# Minibinder design against a Flavobacterium DHH family phosphoesterase

Target sequence: MMTTNEIEALKELLASPKKIAIIPHRNPDGDAMGSCLGLYHFLLQKNHEVSVISPNEFPNFLAWLPDAEKVLIFEKETENCTEKLNQADIIFTLDFNALHRVGDFMQATLEKLDKTFVMIDHHQAPDNYSKFTFSDTGYGSTCEMVYHFIHQ

Starting minibinder: GLDFKKMAKAFKGFEDEGAIFAVMVYLEKDPKKRDKKIKRLTKKAKKAFRDEMKKEKKDEKEIDKEVEKRANQLEKGMRAIAAEIDKEEQ

Backbone model:
């Protein structure tokens, strides 16, 4: 749903090293975690300072994923995570399209921020919090969307 | 580039998890480094699978068999992606 001009603006923004946070929904599933960690790896390769911040613990069967041990848990390290969010240049939200999906506590923190939000999501009826919105119900997963995003 | 349908087919049994492994393989363009990365990721996955299956108190031979089965499926997926990359570079 982004125009060519919006895509080019996002590319220009990401052309130099940035501090980036990547956030899945609360109780993240395989699509949420896979998409977050895939994007994490891509952005690290582009010399960004990247943190994945999950609202809460993800299931044990996902802990084996590469770099899953580096994911910060907002509920457990709230002060550290809040500092990362305050310092971020860009905040990616993956596999959800409304800030309440991260839970009340983290939602309150995110709503106080004046930051550039980038949404990547395939669900219907996206909210209006993001400056860059990759929202397309035609994709079967957010992982698929991240795969295409990386090839741009 | 590699289309998503080929990636998803390559990772049967790991439909969501496959995306991160496909990205990790795709991002390493040097064939020798990519092969080493695939081997390292497979070894790490075996360790993880074994640790998880031990919690279920399965007999050791059964655990070994299942760990190898799952690890081979994952490695097959990664090597399928690597093969597609090699085809595109010719």
């Amino acid at each position: 749903m982004m125009t060519t001009n919006e895509i080019e603006a996002l590319k220009e923004l990401l052309a130099s090293p940035k501090k980036i946070a990547i956030i899945p929904h609360r109780n993240p599933d395989g699509d949420a975690m896979g998409s977050c960690l895939g994007l994490y790896h891509f952005l690290l390769q582009k010399n960004h300072e990247v943190s994945v911040i999950s609202p809460n613990e993800f299931p044990n069967f996902l802990a084996w994923l590469p770099d899953a041990e580096k994911v910060l848990i907002f509920e457990k390290e709230t002060e550290n995570c809040t500092e990362k969010l305050n310092q971020a240049d860009i905040i990616f939200t993956l596999d959800f399209n409304a800030l309440h999906r991260v839970g009340d506590f983290m939602q309150a923190t995110l709503e106080k921020l004046d930051k550039t939000f980038v949404m990547i999501d395939h669900h219907q009826a996206p909210d209006n919090y993001s400056k860059f919105t990759f929202s397309d119900t035609g994709y079967g997963s957010t992982c698929e969307m991240v795969y295409h995003f990386i090839h741009q | 580039g590699l289309d998503f349908k080929k990636m998803a087919k390559a990772f049967k049994g790991f439909e969501d998890e496959g995306a991160i492994f496909a990205v990790m393989v795709y991002l390493e363009k040097d064939p020798k480094k990519r092969d080493k990365k695939i081997k390292r990721l497979t070894k790490k996955a075996k360790k993880a699978f074994r640790d998880e299956m031990k919690k279920e108190k399965k007999d050791e031979k059964e655990i070994d068999k299942e760990v190898e089965k799952r690890a081979n499926q994952l490695e097959k997926g990664m090597r399928a992606i690597a093969a597609e990359i090699d085809k595109e570079e010719q």

All structures and binding outcomes here come from computation, and none is an experimental measurement.

## The target's Trp64 loop

Round 1 tries A48V on the starting design, and predicted affinity is lower. Binder Ala48, in helix 3, rests against target Trp64, and the larger, branched valine does too. Elsewhere, binder Asp16 no longer sits close to the like charge of target Asp31, which should if anything help. The contacts do not explain the decline, and the starting design remains the current lead.

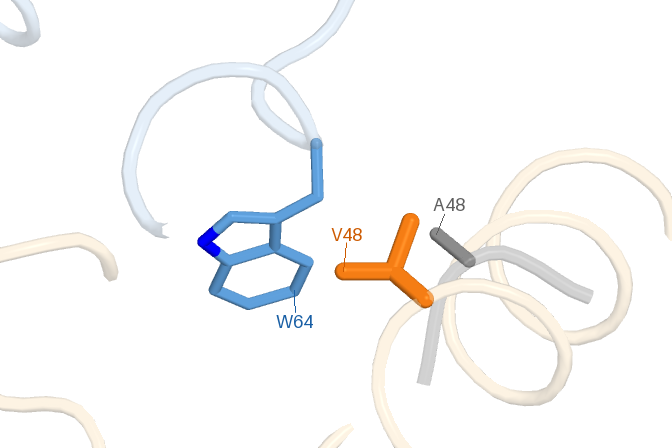
Close-up of A48V beside target Trp64, with the old side chain in gray, the new one in orange and target residues in blue. Only one of the repeated predictions is pictured each time, with dashes for its possible hydrogen bonds; a bond that most other predictions lack is treated as absent in the text.

## Along binder helix 2

Round 2 combines E17K+Y26I, and the pair is predicted to impair binding. In the current lead, binder Glu17 lies against target Trp64 and Leu65, while binder Tyr26 meets target His151. The variant cannot be placed reliably on the target. One change reverses a charge and the other removes an aromatic ring, and either could be responsible. Neither is kept.

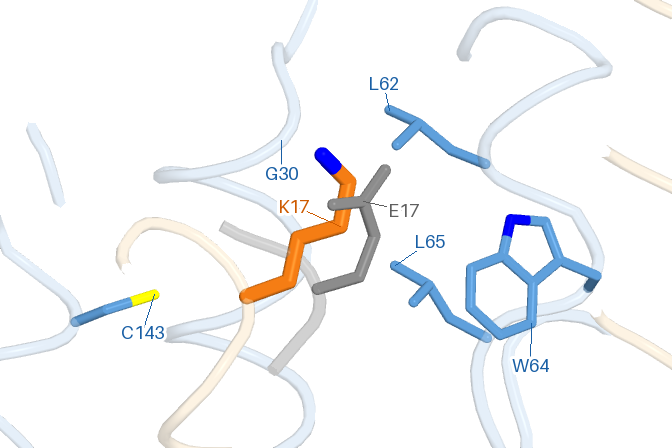
Close-up of E17K with target Gly30, Leu62, Trp64, Leu65 and Cys143.

With L27F in round 3, computed binding goes down. Binder Leu27 nestles against target His41, Phe42 and Gln45 and makes a backbone hydrogen bond to Gln45. Phenylalanine retains only Phe42, and binder Ala19 and Val23 lose touch with target Cys143 and Ile150, respectively. The rigid ring may fit poorly enough to shift the helix, and leucine stays.

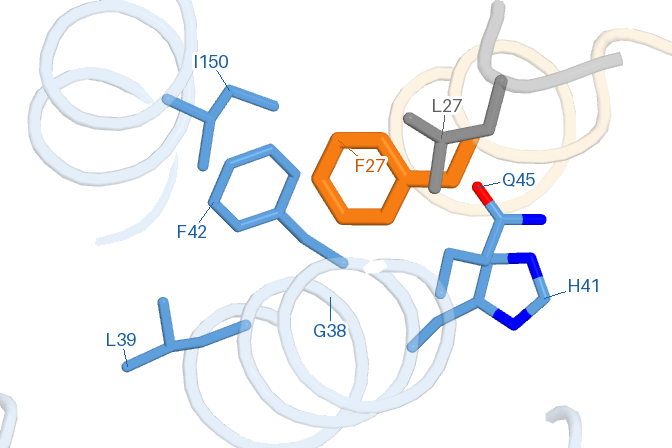
Close-up of L27F with target Gly38, Leu39, His41, Phe42, Gln45 and Ile150.

## Around target Cys143 and Tyr147

Round 4 tests M7K+A19V, and predicted affinity is essentially unchanged. Binder Met7, in helix 1, leans on target Tyr147, which lysine only grazes, and the backbone hydrogen bond from binder Leu2 to Tyr147 disappears. In helix 2, valine keeps Ala19's contact with target Cys143 and adds Gly34. A loss and a gain may be cancelling, though neither change is tested alone. The current lead stands.

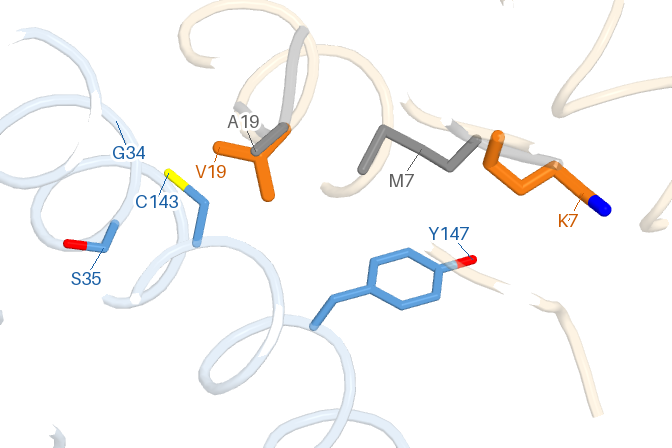
Close-up of M7K+A19V with target Gly34, Ser35, Cys143 and Tyr147.

## The target's Phe42 and Trp64 patches

Round 5 introduces L27D, which makes the design less likely to bind, by the model. Leucine's contacts with target His41, Phe42 and Gln45 give way to a complex with no dependable arrangement. Aspartate is short, charged and costly to take out of water. Together with round 3, this suggests that the site selects for both nonpolar character and shape. Leucine is retained.

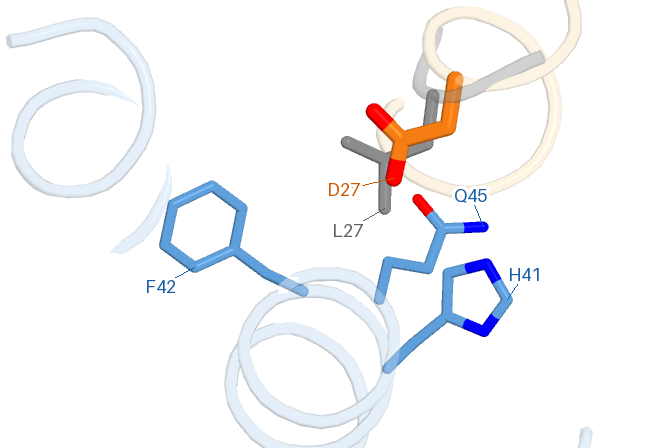
Close-up of L27D with target His41, Phe42 and Gln45.

In round 6, F49M is predicted to destabilize the complex. Binder Phe49, in helix 3, sits against target Trp64, whereas methionine makes no consistent contact with the target. Both are hydrophobic, but a flexible chain probably matches the tryptophan less well than a flat ring does. The change is dropped.

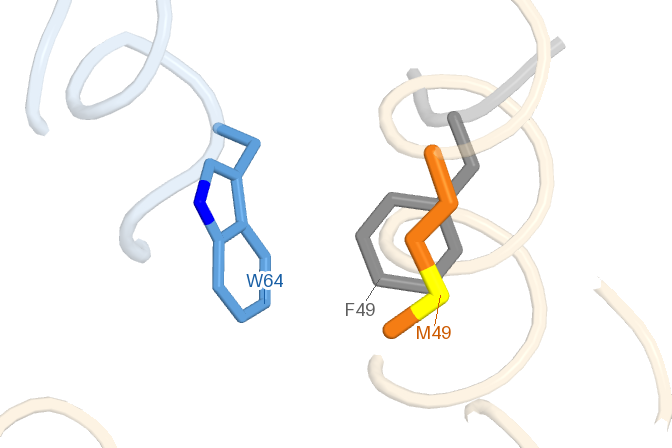
Close-up of F49M with target Trp64.

## The first turns of binder helix 2

Round 7 makes the change A19F, and predicted affinity is higher. Binder Ala19 reaches only target Cys143, while phenylalanine also spreads over Ser35, Gly38, Val146 and Tyr147. Glycine has no side chain, so the target helix plausibly leaves room here for a ring to bury nonpolar surface. Binder Phe14 loses its contact with target Trp64, but the variant still becomes the current lead.

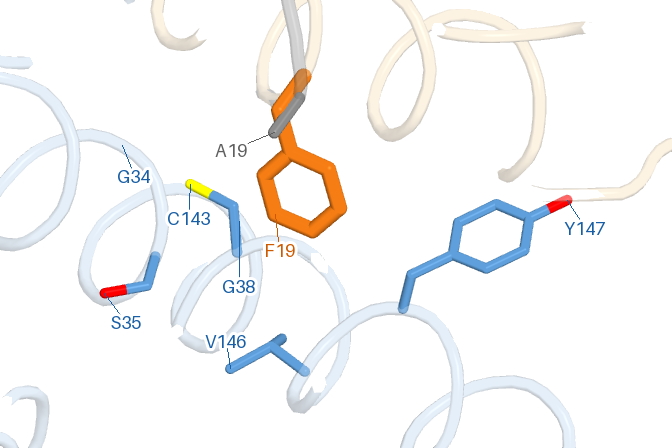
Close-up of A19F with target Gly34, Ser35, Gly38, Cys143, Val146 and Tyr147.

Round 8 adds E17A, and computed binding goes up. Binder Glu17 touches target Trp64 and Leu65, and alanine keeps only Trp64. Binder Ile20 gains target Gly34 and Leu65 while leaving His41; binder Asp16 loses its packing against target Asp31, and binder Phe19 leaves target Ser35.

A small, helix-favoring residue probably suits this nonpolar spot better than a long, charged one. That would also fit the lysine of round 2, although it is not tested alone. The current lead now carries E17A+A19F.

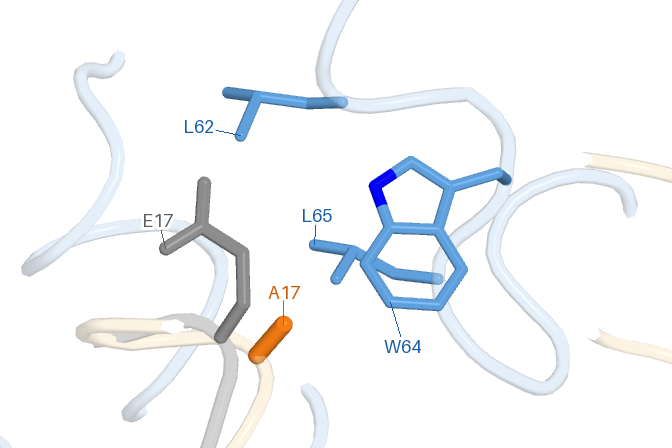
Close-up of E17A with target Leu62, Trp64 and Leu65.

## Binder helix 3 at target Trp64

Round 9 tries F49E, and predicted affinity is much lower. Where binder Phe49 lies against target Trp64, glutamate makes only a glancing contact. Like methionine, it lacks a ring, and it also brings a charge to a hydrophobic surface, which may account for the larger drop. Phenylalanine stays.

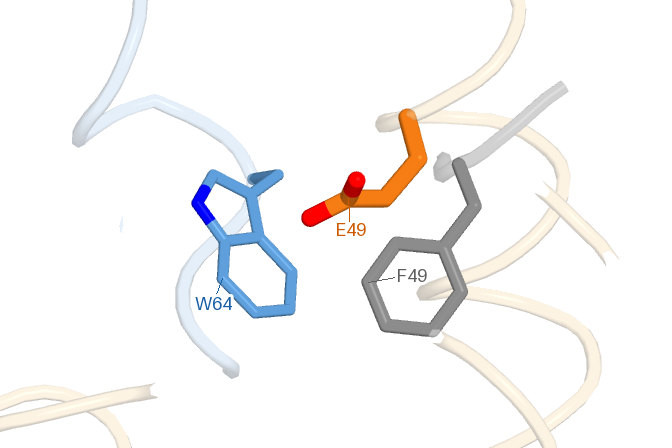
Close-up of F49E with target Trp64.

## The middle of binder helix 2

V23S, in round 10, is predicted to impair binding severely. Binder Val23 makes a hydrophobic contact with target Ile150, and with serine the model finds no convincing binding position. A small hydroxyl-bearing side chain is probably a poor partner for isoleucine. The current lead keeps valine.

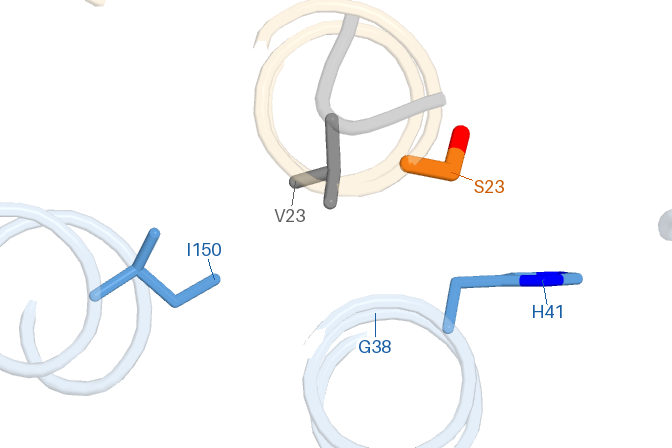
Close-up of V23S, with the variant laid onto the earlier design's pose, showing target Gly38, His41 and Ile150.

In round 11, M24P sends computed binding sharply down. Binder Met24 lies between target His41 and Pro66, and the placement of the proline variant is uncertain. Proline removes that long side chain and cannot donate a backbone hydrogen bond, so it may also distort the binder's main contact helix. It is not carried forward.

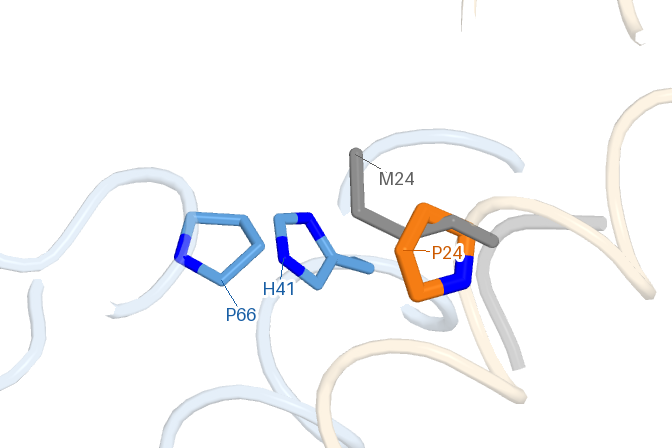
Close-up of M24P with target His41 and Pro66.

## The binder loop before helix 2

Round 12 tests F14V, and the design is far less likely to bind, by the model. Binder Phe14 only brushes target Trp64 in the current lead, and valine has no lasting target contact. Nearby, binder Asp16 loses its hydrogen bond to the backbone of target Asp31 and its contact with Cys143. So faint a direct contact hardly explains the drop; the ring may instead help position the loop and the start of helix 2. Phe14 is kept.

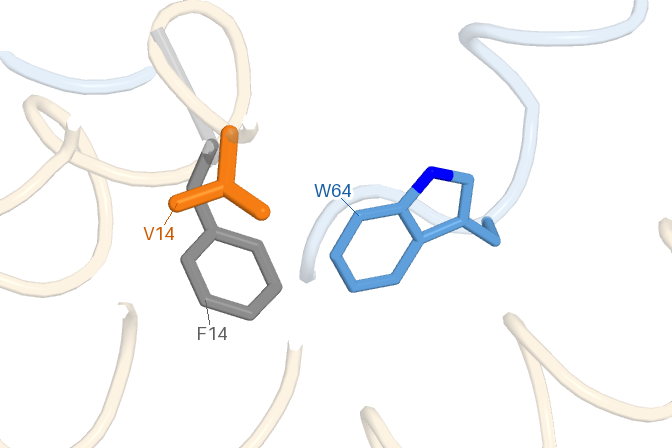
Close-up of F14V with target Trp64.

## The target helix spanning Asp31 to Gly38

Round 13's change, F19N, is predicted to destabilize the complex greatly. Binder Phe19 covers target Gly34, Gly38, Cys143, Val146 and Tyr147 in the current lead, but asparagine holds only Cys143. Binder Leu27 also loses its backbone hydrogen bond to target Gln45. Alongside the alanine and valine designs, this suggests that a large nonpolar side chain fills the site best. Phe19 remains.

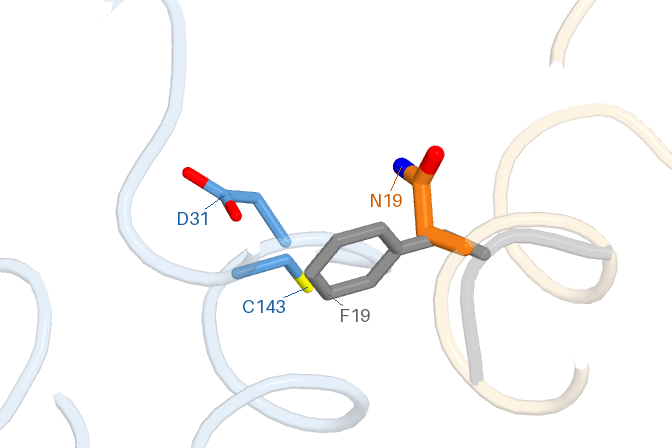
Close-up of F19N, with the old binder laid onto the new pose, showing target Asp31 and Cys143.

Round 14 tries I20A, which is predicted to improve binding. Binder Ile20 contacts target Gly34, Leu37, Leu65 and Pro66, and alanine keeps just Leu37 and Pro66. Binder Phe14 regains target Trp64, and binder Phe19 regains target Ser35. Binder Asp16 now rests against target Asp31 but gives up Gly30, Cys143 and the hydrogen bond to Asp31's backbone.

Less bulk may let helix 2 settle more comfortably, at least with Phe19 next door. The current lead becomes E17A+A19F+I20A.

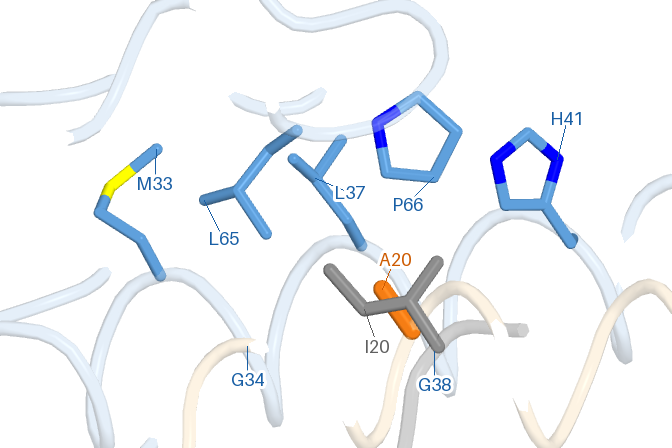
Close-up of I20A with target Met33, Gly34, Leu37, Gly38, His41, Leu65 and Pro66.

## Target Asp31 and Trp64

Round 15 pairs D16N+F49W, and predicted affinity is higher. Binder Asp16 presses against target Asp31, putting negative charges close together. Neutral asparagine keeps that contact without the repulsion and also reaches target Cys143. At binder position 49, tryptophan meets target Trp64 as phenylalanine does, consistent with the aromatic preference suggested by methionine and glutamate. Either change could supply the gain, and both are kept.

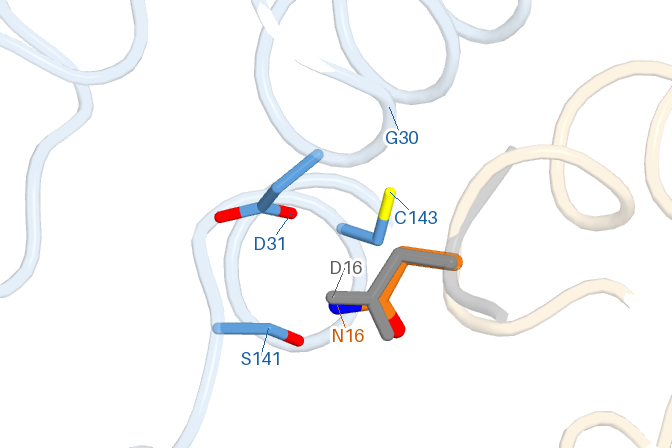
Close-up of D16N with target Gly30, Asp31, Ser141 and Cys143.

## The whole interface

The best design overall carries D16N+E17A+A19F+I20A+F49W. Its predicted binding is far better than that of the starting design, and its interface is modelled with confidence.

Final sequence: GLDFKKMAKAFKGFENAGFAFAVMVYLEKDPKKRDKKIKRLTKKAKKAWRDEMKKEKKDEKEIDKEVEKRANQLEKGMRAIAAEIDKEEQ

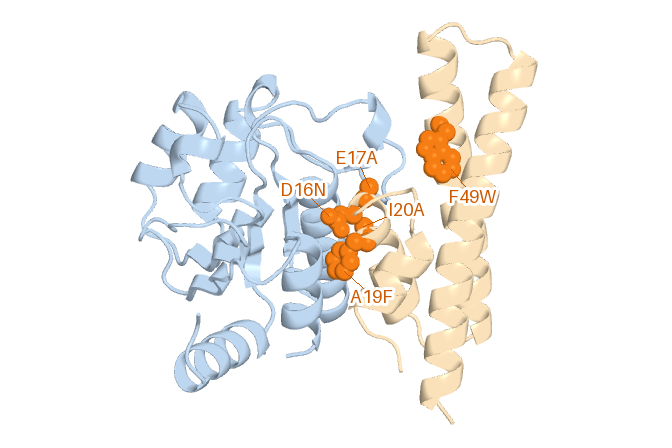
The whole final complex, with the target in pale blue, the binder in pale orange and the side chains that differ from the start as orange spheres.

## What this target wants from a binder

The predictions favor a largely nonpolar face on binder helix 2. A large ring at binder position 19 covers the surface between target Gly38 and Tyr147, while alanine is favored at 17 and 20, facing the target's Trp64 loop. Further along, hydrophobic binder Val23 meets target Ile150, Met24 meets His41 and Pro66, and Leu27 fits against His41, Phe42 and Gln45.

Around target Trp64, the model prefers aromatic side chains at binder positions 14 and 49, and alanine over valine at 48. Binder Phe21 also contacts this tryptophan but is never varied. Neutral asparagine at binder position 16 appears suitable beside target Asp31, though it is tested only together with F49W.

Other contacts in the final model are not tested individually. Binder Leu2, Phe4 and Met7 gather at target Tyr147, and binder Tyr26 hydrogen-bonds to target His151. Binder Lys44 forms salt bridges with target Asp67 and Glu69, and binder Glu52 touches target Phe61.

The predictions disfavor small polar residues at binder positions 19 and 23, negative charge at 17, 27 and 49, and proline at 24. They also disfavor a bulky ring at 27 and the loss of a ring at 14 or 49.